The binder, a nanobody, covered a helical face of PTS sugar transporter subunit IIB from Oscillospiraceae, where exposed leucines lay beside lysines and an arginine, together with a neighbouring loop. All structures and binding effects described here were predicted by computation, not measured in the laboratory.

Target sequence: MDITSKKFNILACCAAGNGCCQLVSLKVKRVFTKLGLKCNVEANTVSVGKAIGQKYDVVYCSVSLEPQFADAKRKGAHVIPLKNIMSEAEIEEKTRAYLDELSKA

Starting binder sequence: QVQLVESGGGLVQAGGSLRLSCAASGRTFSAYGFAWFRQAPGKEREFVAAVDRDDITVYADSVKGRFTISRDNAKNTVFLQMNSLKPEDTAVYYCAAWEDRDDYETDEVELYWGQGTQVTVSS

Initially, the binder's CDR2 loop lay over target Leu26, Lys29 and Arg30, while CDR3 reached from target Leu23 and Lys27 to the loop around Met86.

In step 1, Asp52Arg with Arg53Trp was predicted to be strongly detrimental to binding. Binder Asp52 had rested on target Leu26 and formed a salt bridge with Arg30, whereas binder Arg53 had faced the like charges of target Lys27 and Arg30. The variant could not be placed reliably, perhaps because Arg52 turned an attraction into a repulsion.

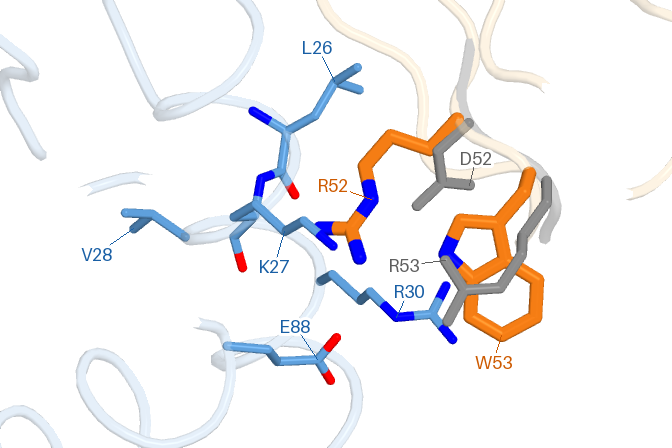
Asp52Arg and Arg53Trp are overlaid on the earlier pose near target Leu26, Lys27 and Arg30, with old side chains gray, new ones orange and target residues blue. Throughout, dashed lines are the polar contacts of just the one model drawn; the discussion ignores those that don't recur across predictions.

With Asp52Arg, Arg101Leu and Asp102Thr in step 2, the modelled binder held the target far less firmly. In CDR3, Arg101 had made a backbone hydrogen bond to target Lys27, and binder Asp102 had leaned on target Glu88. No dependable pose emerged, and the charge reversal shared with step 1 was the likeliest cause.

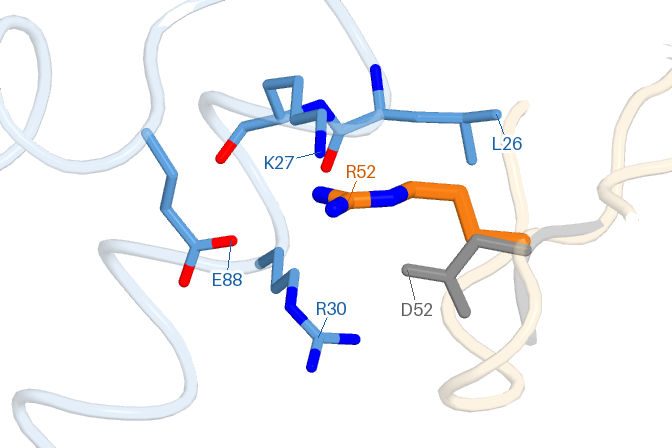
Asp52Arg is overlaid on the earlier pose near target Leu26, Lys27 and Arg30.

With Arg53Trp and Thr106Leu applied in step 3, predicted binding was reduced. Binder Trp53 lay against target Arg30, and Leu106 met target Cys20 and Met86, where threonine had only grazed the loop. Binder Asp107, however, lost its contact with target Ile85, which may have outweighed the added packing.

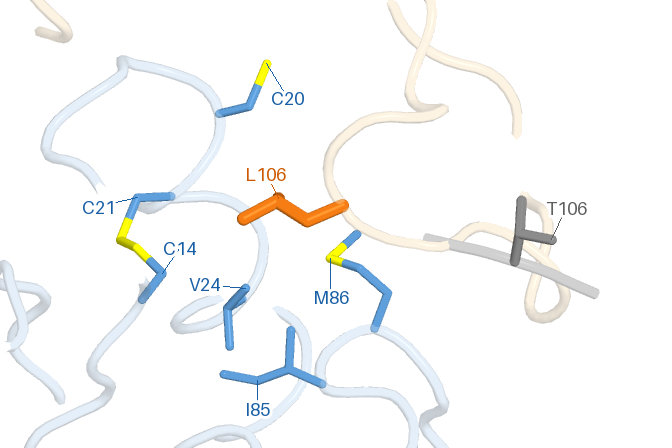
Thr106Leu is shown near target Cys20, Ile85 and Met86, with the old binder overlaid on the new pose.

The step 4 variant, Asp54Tyr with Thr106Gln, behaved in the model much like the starting design, which was retained. Binder Tyr54 still touched target Arg30 but gave up the salt bridge, and binder Gln106 remained peripheral. Binder Asp100 switched from target Lys27 to Arg30, and binder Asp102 also paired with that arginine, possibly in compensation.

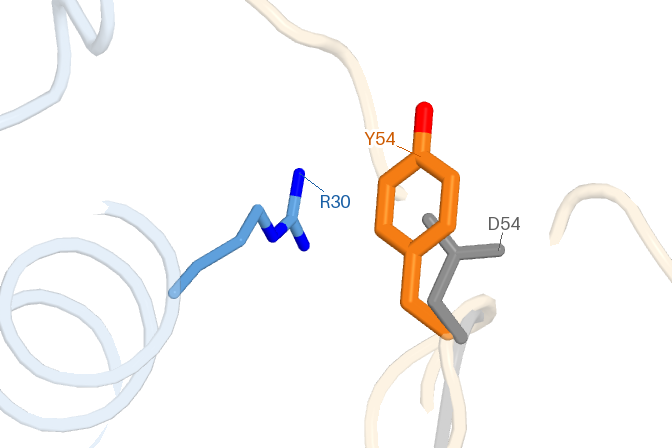
Asp54Tyr is shown beside target Arg30.

In step 5, Thr106Gln alone was computed to be detrimental. The glutamine gained a backbone hydrogen bond to target Asn84, but binder Asp107 again left target Ile85. By inference, Asp54Tyr had offset this cost in step 4.

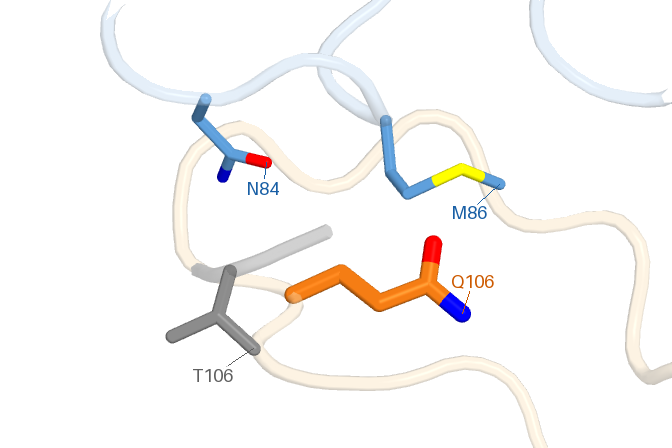
Thr106Gln is shown near target Asn84 and Met86, with the old binder overlaid on the new pose.

With Ile56Asp in step 6, the binder was predicted to hold the target much less firmly. This CDR2 isoleucine had nestled against target Lys29, Arg30 and Thr33, and the variant found no convincing placement. Despite its positive charges, this patch apparently needed a nonpolar partner for the hydrocarbon stems of its side chains.

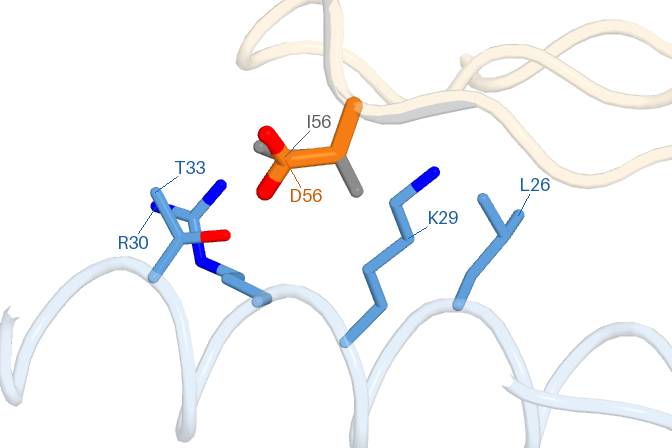
Ile56Asp is overlaid on the earlier pose near target Lys29, Arg30 and Thr33.

With Arg53Gly and Asp54His applied in step 7, binding was expected to be reduced. Binder Gly53 removed a like-charge pairing but made no lasting contact, while His54 hydrogen-bonded to target Arg30 in place of the salt bridge. The weaker attraction, or a more flexible CDR2, may have been responsible.

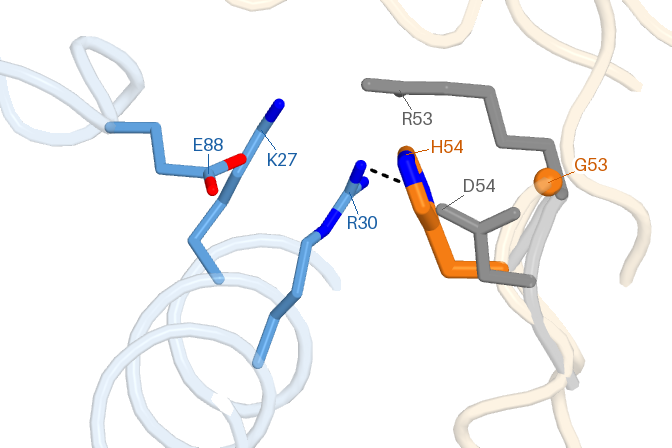
Arg53Gly and Asp54His are shown with target Lys27, Arg30 and Glu88.

The step 8 variant, Asp54Leu with Glu108Tyr, behaved as an improved binder in the prediction and became the best design so far. Binder Leu54 kept the packing against target Arg30, whose charge was now also met by binder Asp100 and Asp102. The latter gained a backbone-to-backbone hydrogen bond with target Glu88. Binder position 108 made no stable contact before or after, but the two effects were not separated.

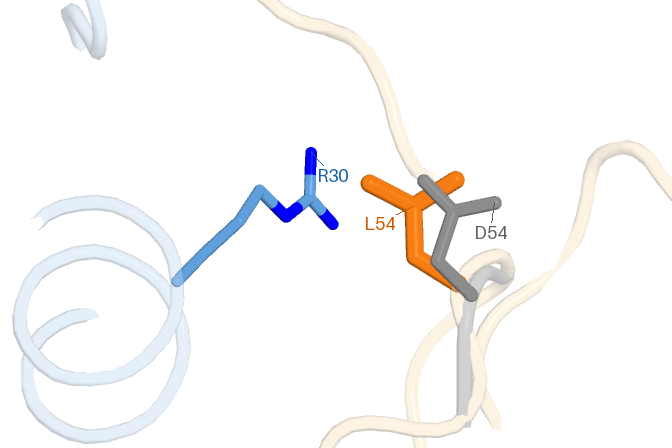
Asp54Leu is shown beside target Arg30.

In step 9, Asp100Glu was predicted to be highly detrimental. The longer CDR3 side chain bridged to target Lys27 as well as Arg30, but binder Asp102 lost its salt bridge, binder Arg101 its backbone bond to target Lys27, and binder Val58 its contact with target Ser25. One extra methylene seemingly disturbed a closely fitted network.

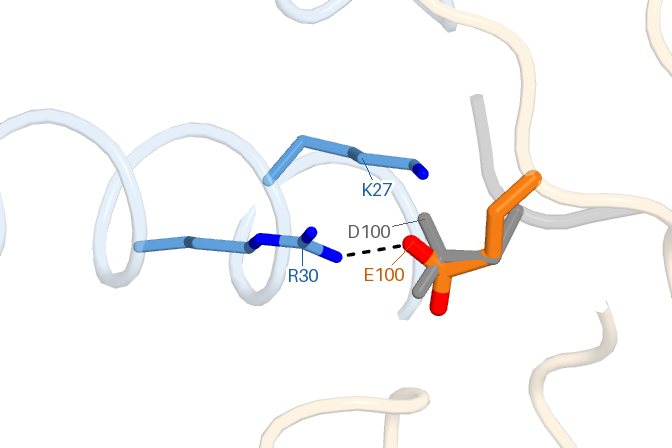
Asp100Glu is shown near target Lys27 and Arg30, with the old binder overlaid on the new pose.

With Leu54Tyr in step 10, the modelled binder held the target about as firmly, and leucine was kept. Both side chains lay against target Arg30, suggesting that either an aliphatic or an aromatic surface could serve.

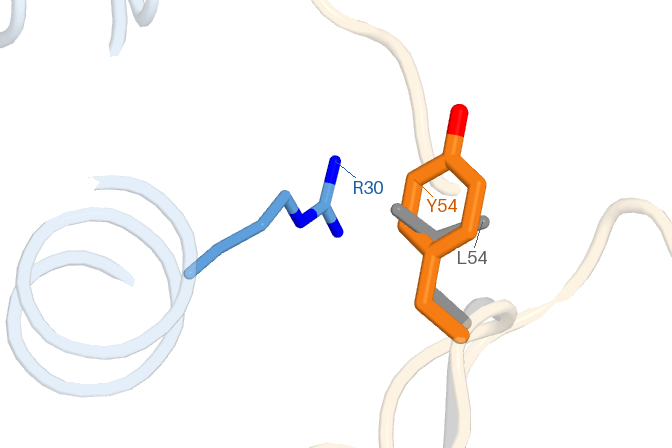
Leu54Tyr is shown beside target Arg30.

With Asp103Glu applied in step 11, predicted binding was enhanced, and the substitution was carried forward. Both acids touched and hydrogen-bonded to target Ser87. Aspartate had also bonded to the backbone of target Glu88 and Ala89, and glutamate here only to that of Ala89. An acid generally suits the start of a helix such as this, but the contacts did not explain the advantage of the longer one.

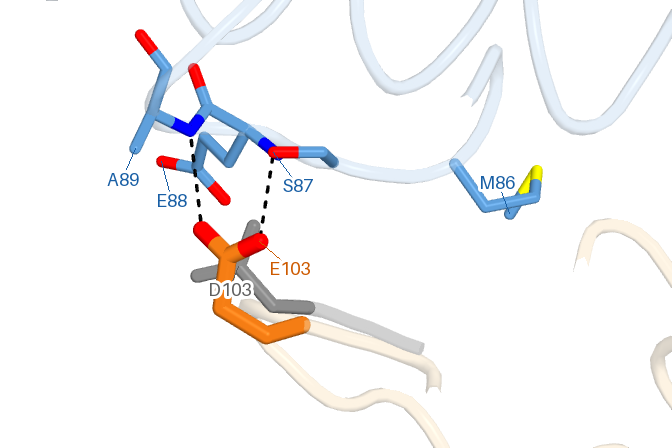
Asp103Glu is shown with target Ser87, Glu88 and Ala89.

The step 12 variant, Arg101Leu, was computed to be roughly equivalent to the best design so far and was not adopted. The backbone hydrogen bond to target Lys27 persisted, consistent with a minor role for this side chain.

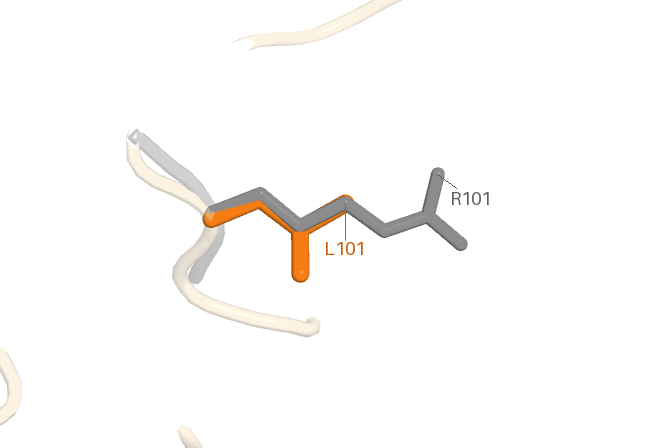
Arg101Leu is shown with no target residue near enough to draw.

In step 13, Asp52Glu with Arg53His was strongly detrimental to predicted binding. Binder Glu52 preserved the contact with target Leu26 and the salt bridge to Arg30, which binder His53 merely brushed, without the former charge repulsion. These contacts did not account for so large a loss.

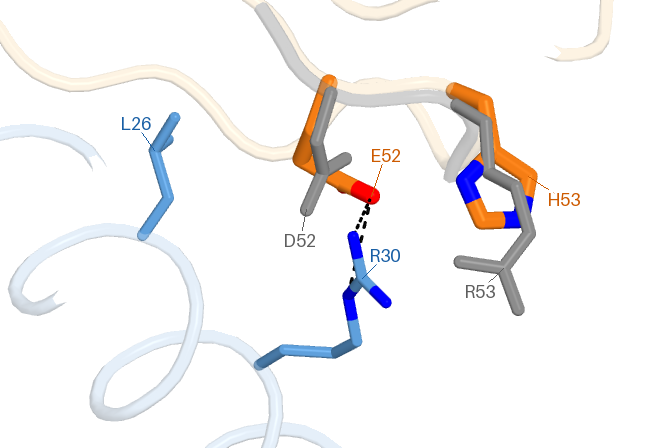
Asp52Glu and Arg53His are shown with target Leu26 and Arg30.

With Leu54Ile, Ile56Phe and Glu105Asp in step 14, the binder was expected to hold the target far less firmly. Contacts at binder positions 54 and 105 were unchanged. Binder Phe56 still covered target Lys29, Arg30 and Thr33 but missed Leu26, which isoleucine had by then reached. The ring may have fitted poorly despite new contacts elsewhere, although it was not tested alone.

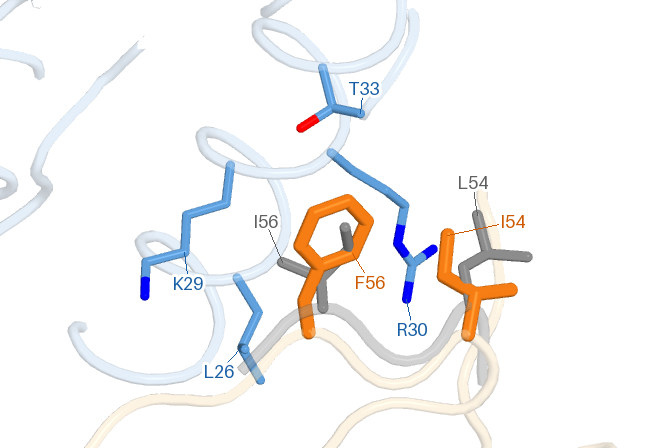
Leu54Ile and Ile56Phe are shown with target Leu26, Lys29, Arg30 and Thr33.

With Glu105Lys applied in step 15, computed binding was maintained, and the glutamate stayed. Either residue only skimmed target Asn84, which probably explained the tolerance of a charge reversal.

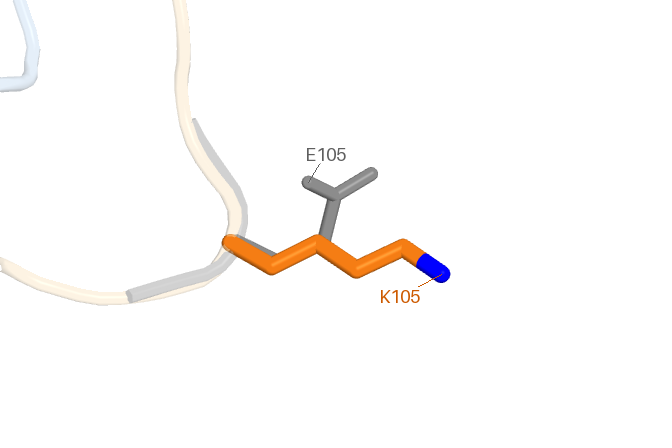
Glu105Lys is shown with no target residue near enough to draw.

The step 16 variant, Asp52Arg with Tyr104Val, behaved as a severely compromised binder in the model. Binder Tyr104 had rested on target Met86 and made a backbone hydrogen bond to Asn84. Its replacement may have contributed, but the pose was unresolved, as in the earlier variants that set binder Arg52 against target Arg30.

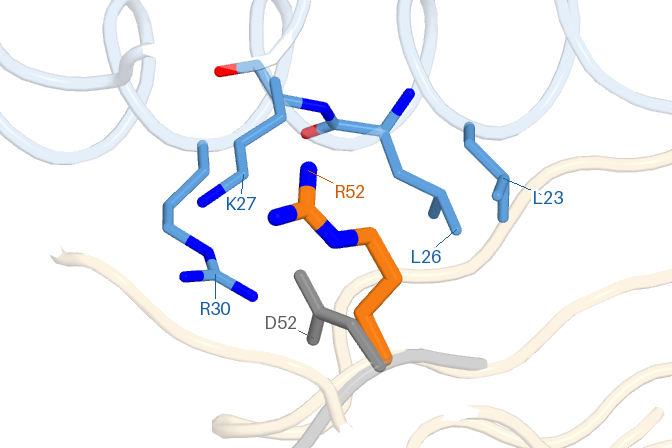
Asp52Arg is overlaid on the earlier pose near target Leu23, Leu26, Lys27 and Arg30.

In step 17, Arg101Leu, Asp102Asn and Val109Pro were together predicted to be beneficial, and all were kept. Binder Asn102 gave up the salt bridge to target Arg30 but retained its backbone bonds and no longer placed a negative charge beside target Glu88. Binder Leu101 kept its backbone bond, and Pro109, like valine, lay on target Leu23 and Met86. Binder Tyr108 now settled against target Cys20, Ile85 and Met86, while binder Tyr104 lost its bond to target Asn84 and binder Asp107 left target Ile85. Charge relief and a proline-shaped loop were both plausible causes.

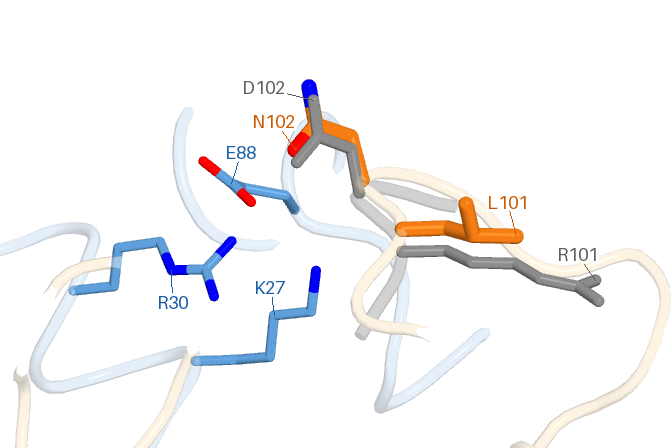
Asp102Asn and Arg101Leu are shown with target Lys27, Arg30 and Glu88.

With Asp100Ile in step 18, the modelled binder held the target far less firmly. Isoleucine could not replace the salt bridge to target Arg30, which may be why no reliable pose was obtained.

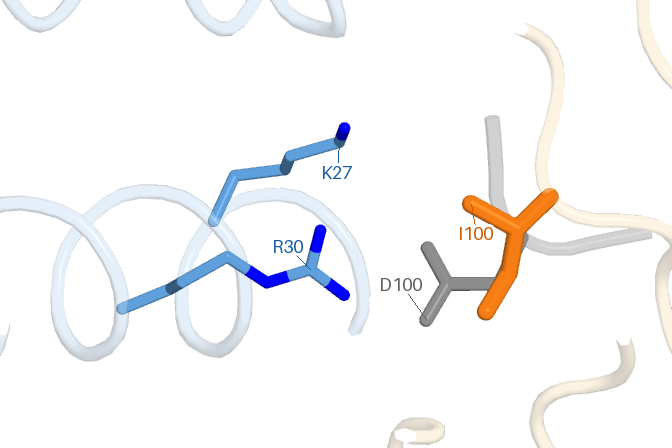
Asp100Ile is overlaid on the earlier pose near target Lys27 and Arg30.

The best design overall came from step 17 and carried Asp54Leu, Arg101Leu, Asp102Asn, Asp103Glu, Glu108Tyr and Val109Pro. Its interface was confidently modelled, and its predicted binding was far better than at the start.

Final binder sequence: QVQLVESGGGLVQAGGSLRLSCAASGRTFSAYGFAWFRQAPGKEREFVAAVDRLDITVYADSVKGRFTISRDNAKNTVFLQMNSLKPEDTAVYYCAAWEDLNEYETDYPELYWGQGTQVTVSS

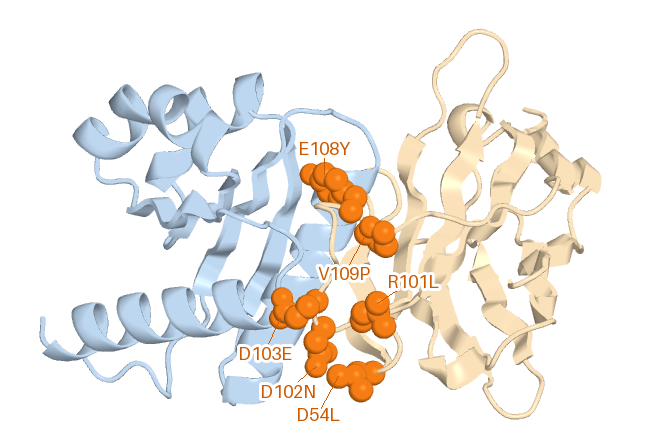
The final complex is shown with the target pale blue, the binder pale orange and the substituted side chains as orange spheres.

Overall, the predictions favored a binder that met target Arg30 with short acids at positions 52 and 100, and flanked it with isoleucine at 56 and leucine or tyrosine at 54. They also favored glutamate at 103 beside target Ser87 and, within a combined change, neutral asparagine at 102 beside target Glu88. Binder Val58, Trp98, Tyr104, Tyr108 and Pro109 supplied nonpolar cover for target Leu23, Leu26, Ile85 and Met86, while binder positions 101 and 105 tolerated the replacements tried. The predictions argued against lengthening or removing the acid at 100, against aspartate at 56 and against glutamine alone at 106. Arginine or glutamate at 52 and phenylalanine at 56 also appeared best avoided, although each was tested only alongside other substitutions.